# Substitutions in a minibinder against nuclear transport factor 2

The starting design was a 67-residue minibinder that set two helices against nuclear transport factor 2 from Hydroidolina. Binding was never measured; all structures and outcomes described here were computed.

Target sequence: MDLQTAEAVAIAFCNHYYGMFDTDRSSLASLFYESSLMKFEGDTKIGVEAIMKKLLELPFKVVKHIPTTVDGQPTIDNGVLITVNGQLKTDDDPPHAFSEMFHLKNSGGGWIILNNAFRLSIHNS

Starting binder sequence: SLFERQLAALLAELAQTKRDFAQARIDAKSGGGTEQEVREAADRVYMVYIAIEDLKMDNAKEVARRQ

The predicted pose of the binder on its target:
Amino acid sequence: MDLQTAEAVAIAFCNHYYGMFDTDRSSLASLFYESSLMKFEGDTKIGVEAIMKKLLELPFKVVKHIPTTVDGQPTIDNGVLITVNGQLKTDDDPPHAFSEMFHLKNSGGGWIILNNAFRLSIHNS
Amino acid sequence: SLFERQLAALLAELAQTKRDFAQARIDAKSGGGTEQEVREAADRVYMVYIAIEDLKMDNAKEVARRQ
């Protein structure tokens, strides 16, 4: 995969991912699979069941992701490495800066997340 | 072959969608376009890429079935 394609995939994937997350995050299950690994504020979750449990137990009713930078690059396994910085708004809380990473692989019918990492920026409080 | 003609058509479309994506990014930086237009152009590249990978997978399955 060339650089320009990876950059486009990163933008398109993040638009879809955050749209699904902010609308109904239960729909994200199809993007993970058996060996997917998520680091959420340092906590490790492995596999679709553990990952979805983590996402569904998050203590907010309304969420909005506002990505400000989305960077994509190809990986040697014909995947895409994505880094995101942006603002996260939950319920009536002040917005917080966040950073997120995805490692994607195409499975022929769509993109799957092999690795994810998410962190809030504590200096933004 | 049918596969080769279909692949060539999708590769040509991929090249066009990549040019459109590059132009959309230039336009957004210059104030002549929007970030929504960049996202739409990126989505078209993404969709064509998936179509190519689907075509390759379908062809590989057909080749394996004949062996």
């Amino acid at each position: 995969m060339d650089l320009q394609t990876a950059e486009a995939v990163a933008i398109a994937f993040c638009n879809h991912y955050y749209g699904m997350f902010d609308t109904d995050r239960s729909s994200l299950a199809s993007l993970f699979y058996e060996s997917s690994l998520m680091k959420f504020e340092g906590d490790t979750k492995i596999g679709v069941e553990a990952i979805m449990k983590k996402l569904l137990e998050l203590p907010f009713k309304v969420v909005k992701h506002i990505p400000t930078t989305v960077d994509g690059q190809p990986t040697i396994d014909n995947g895409v490495l994505i880094t995101v910085n942006g603002q996260l708004k939950t319920d009536d809380d002040p917005p917080h800066a966040f950073s997120e990473m995805f490692h994607l692989k195409n499975s022929g019918g769509g993109w799957i997340i092999l690795n994810n990492a998410f962190r809030l920026s504590i200096h933004n409080s | 072959s049918l596969f080769e003609r279909q692949l060539a058509a999708l590769l040509a479309e991929l090249a066009q969608t990549k040019r459109d994506f590059a132009q959309a990014r230039i336009d957004a930086k210059s104030g002549g376009g929007t970030e929504q237009e960049v996202r739409e152009a990126a989505d078209r590249v993404y969709m064509v890429y998936i179509a190519i990978e689907d075509l390759k997978m379908d062809n590989a399955k057909e080749v394996a079935r004949r062996q």

On the binder's first helix, Lys18 and Arg25 formed salt bridges with target Asp2 and Glu7, respectively, and Phe21 lay against the target's N-terminal helix. The second binder helix followed that same helix with Arg39, Ala42, Asp43 and Val45. Binder Tyr46 and Tyr49 spanned from it to target Trp111, while binder Glu53 and Met57 reached target Asn106 and Gly108.

## 1. K18V, V38A and R39Y

Given K18V, V38A and R39Y, binding was expected to be about the same, and the starting design remained the current lead. Binder Val18 rested against target Gln4 and Thr5, giving up lysine's salt bridge and backbone hydrogen bond, and binder Phe21 lost Gln4. Binder Ala38 dropped a marginal contact with target Ile11, while binder Tyr39 gained contact with target Ala12 and a hydrogen bond to Asn15. Gains and losses may have cancelled.

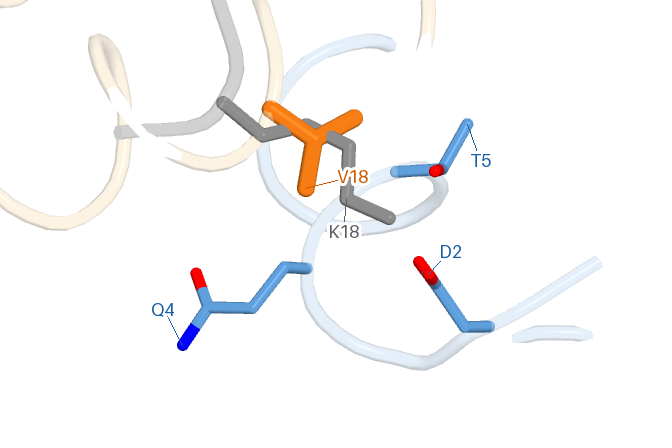
K18V beside target Asp2, Gln4 and Thr5, with the old side chain gray, the new one orange and target residues blue. The close-ups each come from a single predicted structure, whose polar contacts are dashed; the text goes by what most predictions agree on, which may be fewer bonds.

## 2. F21I, R39S and E53Y

F21I, R39S and E53Y likely made a far looser binder than the current lead. The variant could not be placed reliably, so its contacts were unknown. Binder Phe21 had covered target Gln4, Glu7, Ala8 and Ile11, and losing its ring may have mattered, but the substitutions could not be judged separately.

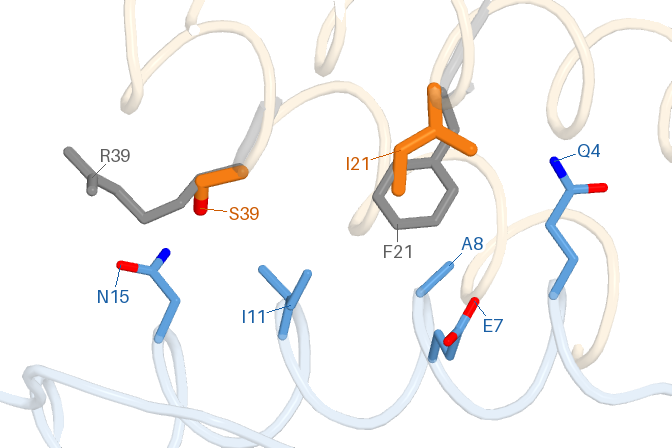
F21I and R39S overlaid on the earlier pose, with target Gln4, Glu7, Ala8, Ile11 and Asn15.

## 3. K18S

The prediction for K18S was a probable loss in affinity. Binder Ser18 only grazed target Thr5, where lysine had paired with Asp2 and made a backbone hydrogen bond to Gln4. Binder Phe21 and Tyr49 also lost target Gln4 and Thr5, respectively. A short, uncharged side chain apparently could not replace lysine unaided; the earlier valine may have been helped by its own packing or its companion substitutions.

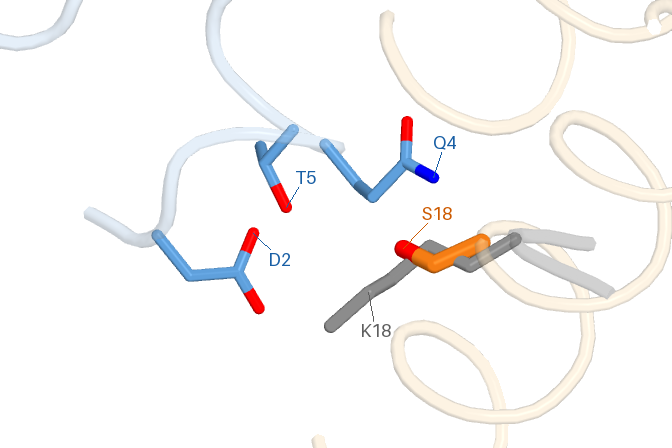
K18S with target Asp2, Gln4 and Thr5.

## 4. A42V

With A42V in place, the modelled binder plausibly bound far worse. Binder Ala42 had sat against target Ala8 and Ile11, and no dependable binding arrangement emerged with valine. Where helices approach closely, a branched side chain may wedge them apart.

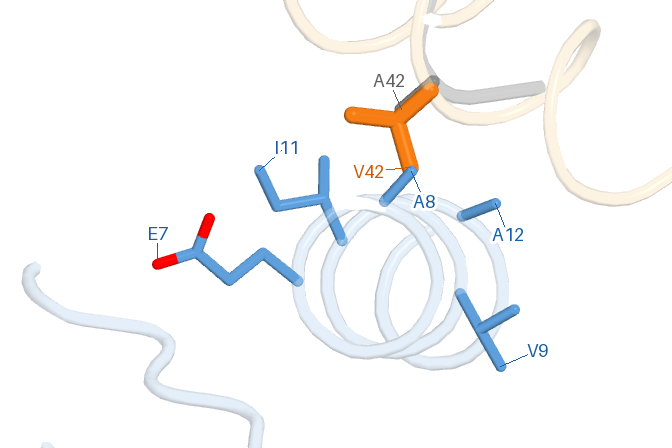
A42V overlaid on the earlier pose, with target Ala8, Ile11 and Ala12.

## 5. M57S

Given M57S, binding was expected to improve, and this variant became the current lead. Binder Ser57 lay against Gly108 in a target loop, as methionine had, so the contacts did not explain the gain. A small polar residue may suit a glycine-containing loop better than a long, greasy one.

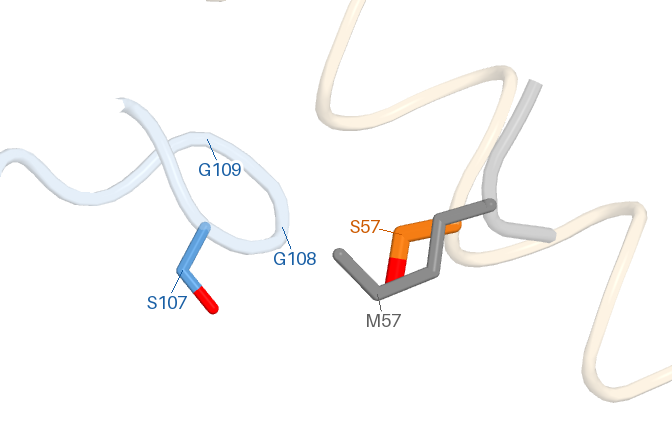
M57S with target Ser107, Gly108 and Gly109.

## 6. A42Y, D43E and S57T

A42Y, D43E and S57T were predicted to make a much looser binder. The variant's position on the target was uncertain, as was the fate of the hydrogen bond from binder residue 43 to target His16. Crowding by binder Tyr42 would fit the valine result, although its effect was not isolated.

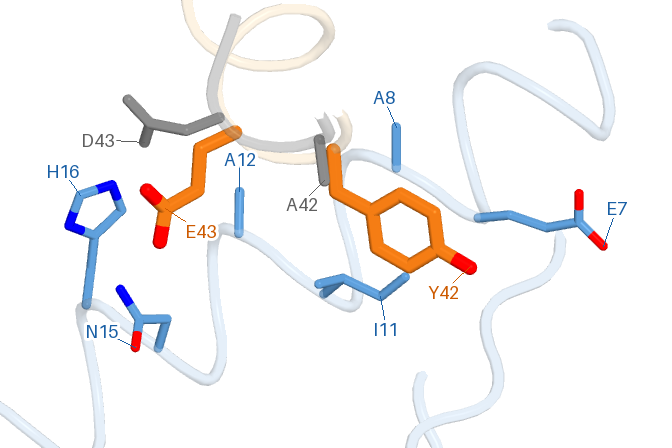
A42Y and D43E overlaid on the earlier pose, with target Ala8, Ile11, Ala12 and His16.

## 7. A42S, Y46F and N59H

For A42S, Y46F and N59H, the computation pointed to a large loss in affinity. In the current lead, binder Tyr46 touched target Val9, Ala12, Phe13 and His16 and hydrogen-bonded to Trp111. Phenylalanine, lacking the hydroxyl, lost that bond along with the Phe13 and His16 contacts.

Binder Ser42 kept alanine's contacts and added a hydrogen bond to the backbone of target Ala12. Binder residue 59 had no lasting contact before or after, and Ser57 came away from target Gly108. Both poorer aromatic packing and crowding at position 42 were possible causes.

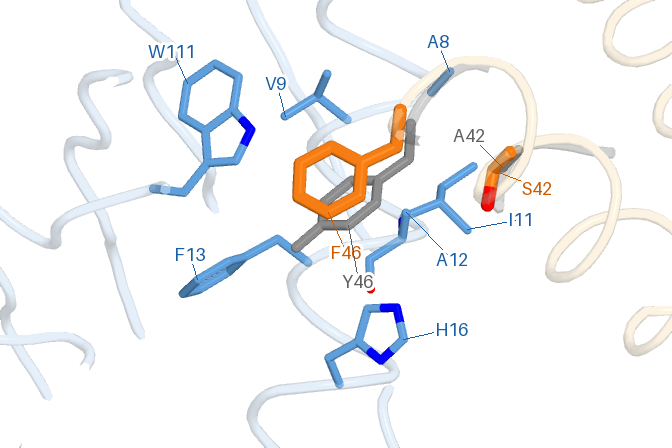
Y46F and A42S with target Ala8, Ala12, Phe13, His16 and Trp111.

## 8. Y49F, D54E and S57P

With Y49F, D54E and S57P in place, the modelled binder plausibly bound worse. Binder Phe49 retained tyrosine's contacts with target Met1, Thr5, Asn106 and Trp111, and binder Glu54 stayed at the fringe of the interface. Binder Pro57 lost target Gly108. Proline can distort a helix, which made it a suspect, but it was not tested alone.

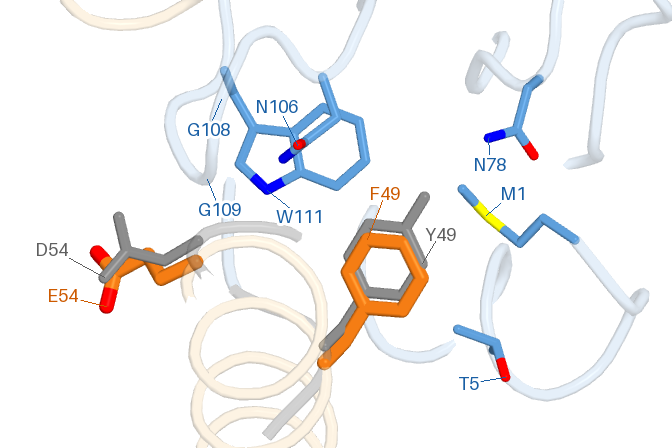
Y49F and D54E with target Met1, Thr5, Asn106, Gly108, Gly109 and Trp111.

## 9. D54K

Given D54K, improved binding was expected, and the substitution joined M57S in the current lead. Binder Lys54 only brushed target Gly108 and Gly109, just as aspartate had. The contacts offered no explanation, though the charge reversal or lysine's greater preference for helices might have contributed.

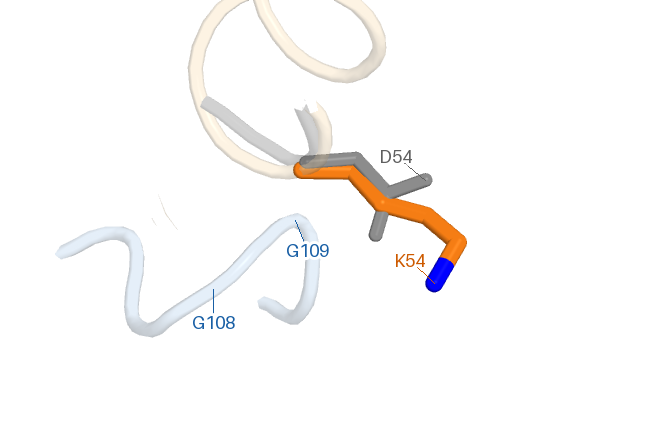
D54K with target Gly108 and Gly109.

## 10. K54N

K54N was predicted to make a looser binder than the current lead, so lysine was retained. Binder Asn54 made the same glancing contact with target Gly108 and Gly109. Like aspartate, asparagine lacks a positive charge and is a poor helix former, which left both explanations open.

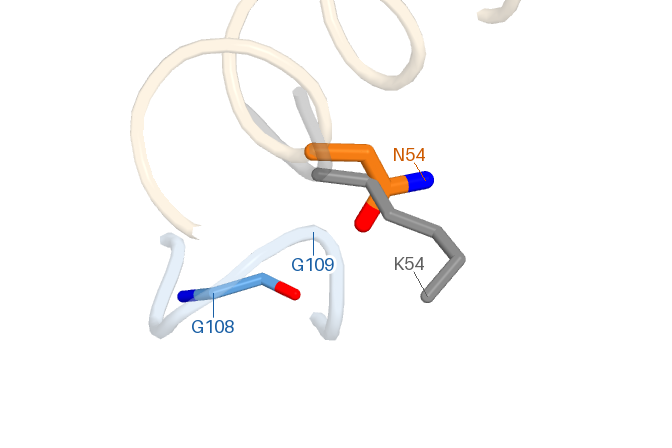
K54N with target Gly108 and Gly109.

## 11. Y49W

The prediction for Y49W was a steep loss in affinity. Binder Trp49 still met target Met1, Thr5, Asn106 and Trp111, but binder Tyr46, one turn away, lost target Phe13. The larger ring may have disturbed neighbouring packing even while keeping its own partners.

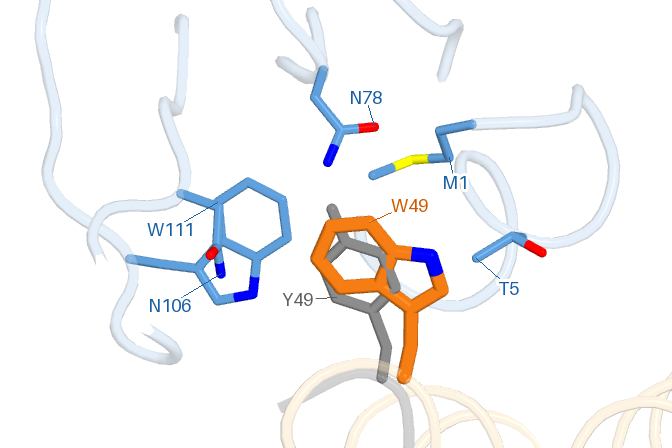
Y49W with target Met1, Thr5, Asn78, Asn106 and Trp111.

## 12. E53L

With E53L in place, modelled binding was far worse. Binder Leu53 rested on target Asn106 as glutamate had, but binder Tyr49 lost that residue and binder Ser57 lost target Gly108. A nonpolar side chain may have been a poor neighbour for the asparagine amide, shifting this end of the helix.

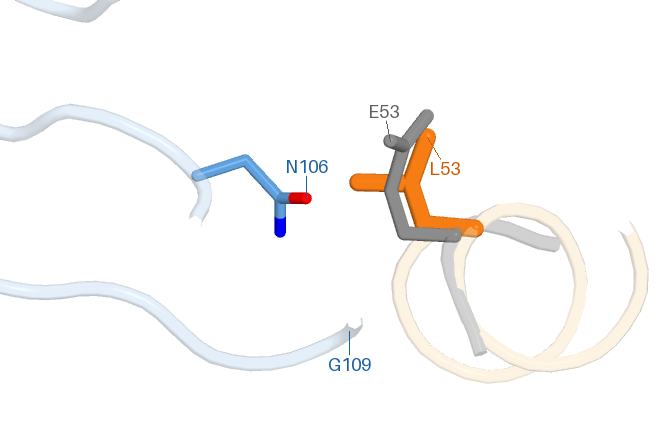
E53L with target Asn106 and Gly109.

## 13. E53F

Given E53F, binding was expected to be greatly diminished. Binder Phe53 stayed against target Asn106, but the losses seen with leucine recurred, and binder Tyr46 also lost its hydrogen bond to target Trp111. Together, the aliphatic and aromatic replacements suggested that glutamate's polarity or charge mattered here.

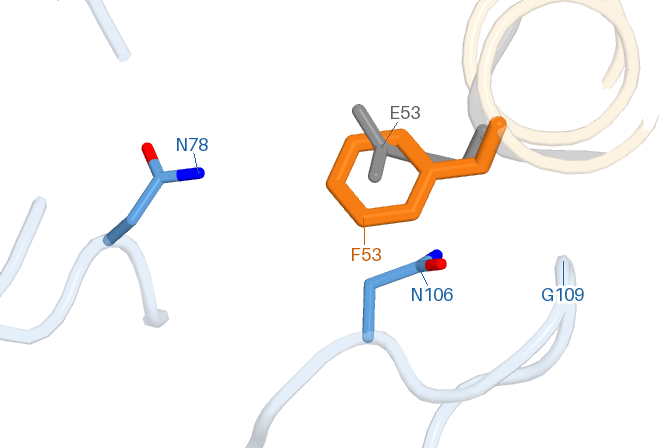
E53F with target Asn78, Asn106 and Gly109.

## 14. R39I, I50N and N59H

R39I, I50N and N59H were predicted to make a tighter binder, and all three entered the current lead. Binder Ile39 settled against target Ile11 and Asn15, which arginine had only skimmed in the preceding lead. Binder Ile50 had lain against target Gly109 and Trp111; asparagine kept the former contact and hydrogen-bonded to target Asn106 and Trp111, while binder Tyr46 gave up its own bond to Trp111.

Binder His59 made no persistent contact. Added nonpolar packing and a well-placed amide could each have helped, but their contributions were not separated.

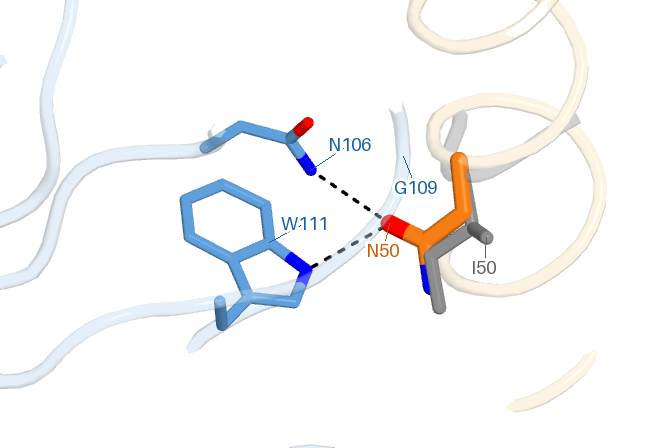
I50N with target Asn106, Gly109 and Trp111.

## 15. V38I

For V38I, the computation suggested no real difference in affinity, and valine was kept. Either side chain at binder position 38 scarcely reached target Ile11, so the extra carbon apparently added little useful packing.

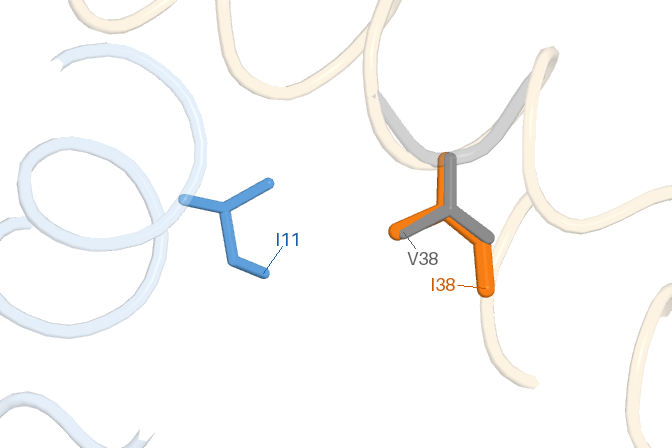
V38I with target Ile11.

## 16. S57D

With S57D in place, the modelled binder plausibly bound about as well, and serine was kept. Binder Asp57 sat against target Gly108, which serine by now touched only lightly. The fuller contact brought no evident benefit, consistent with either small polar residue sufficing.

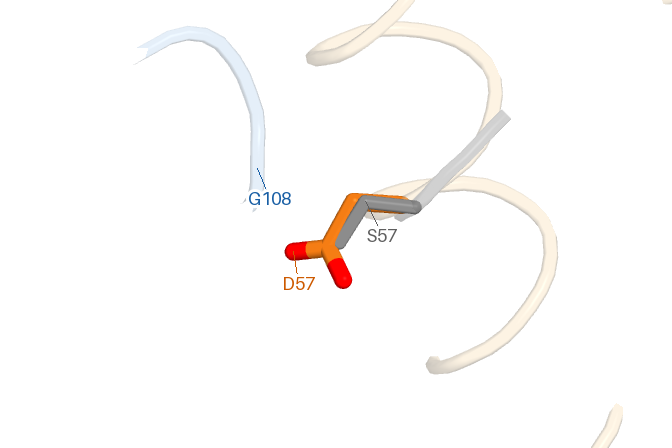
S57D with target Gly108.

## The final design and what the target favors

The best design overall was variant 14, carrying R39I, I50N, D54K, M57S and N59H. It was predicted to bind far better than the starting design, with a confidently modelled interface.

Final binder sequence: SLFERQLAALLAELAQTKRDFAQARIDAKSGGGTEQEVIEAADRVYMVYNAIEKLKSDHAKEVARRQ

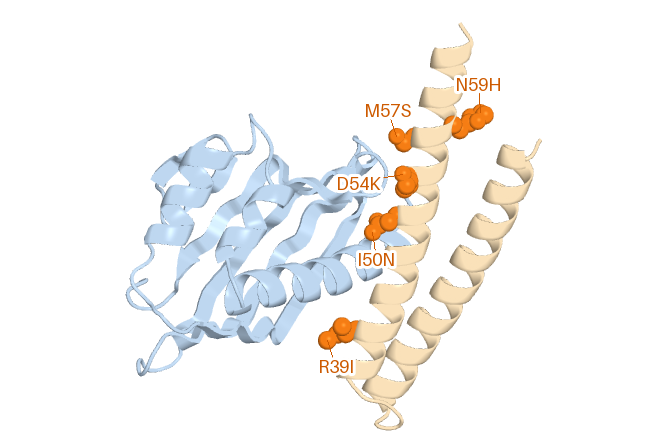
The final complex, with the target pale blue, the binder pale orange and side chains that differ from the start as orange spheres.

Along the target's N-terminal helix, the predictions favored a binder with a tiny alanine at position 42 and tyrosines at 46 and 49 reaching target Trp111. Binder Phe21, Ile39 and Val45 supplied further nonpolar packing, although none was varied alone.

Around this core, the favored design was polar. Binder Lys18 paired with target Asp2, binder Glu53 lay beside target Asn106, and binder Asn50 hydrogen-bonded to target Asn106 and Trp111. Binder Arg25 and Asp43 kept their links to target Glu7 and His16. Near the target's Gly108 loop, the predictions preferred lysine at binder position 54 and a small polar residue at 57.

They argued against added bulk at binder position 42, tryptophan at 49 and hydrophobic residues at 53, and less strongly against serine at 18 and aspartate or asparagine at 54.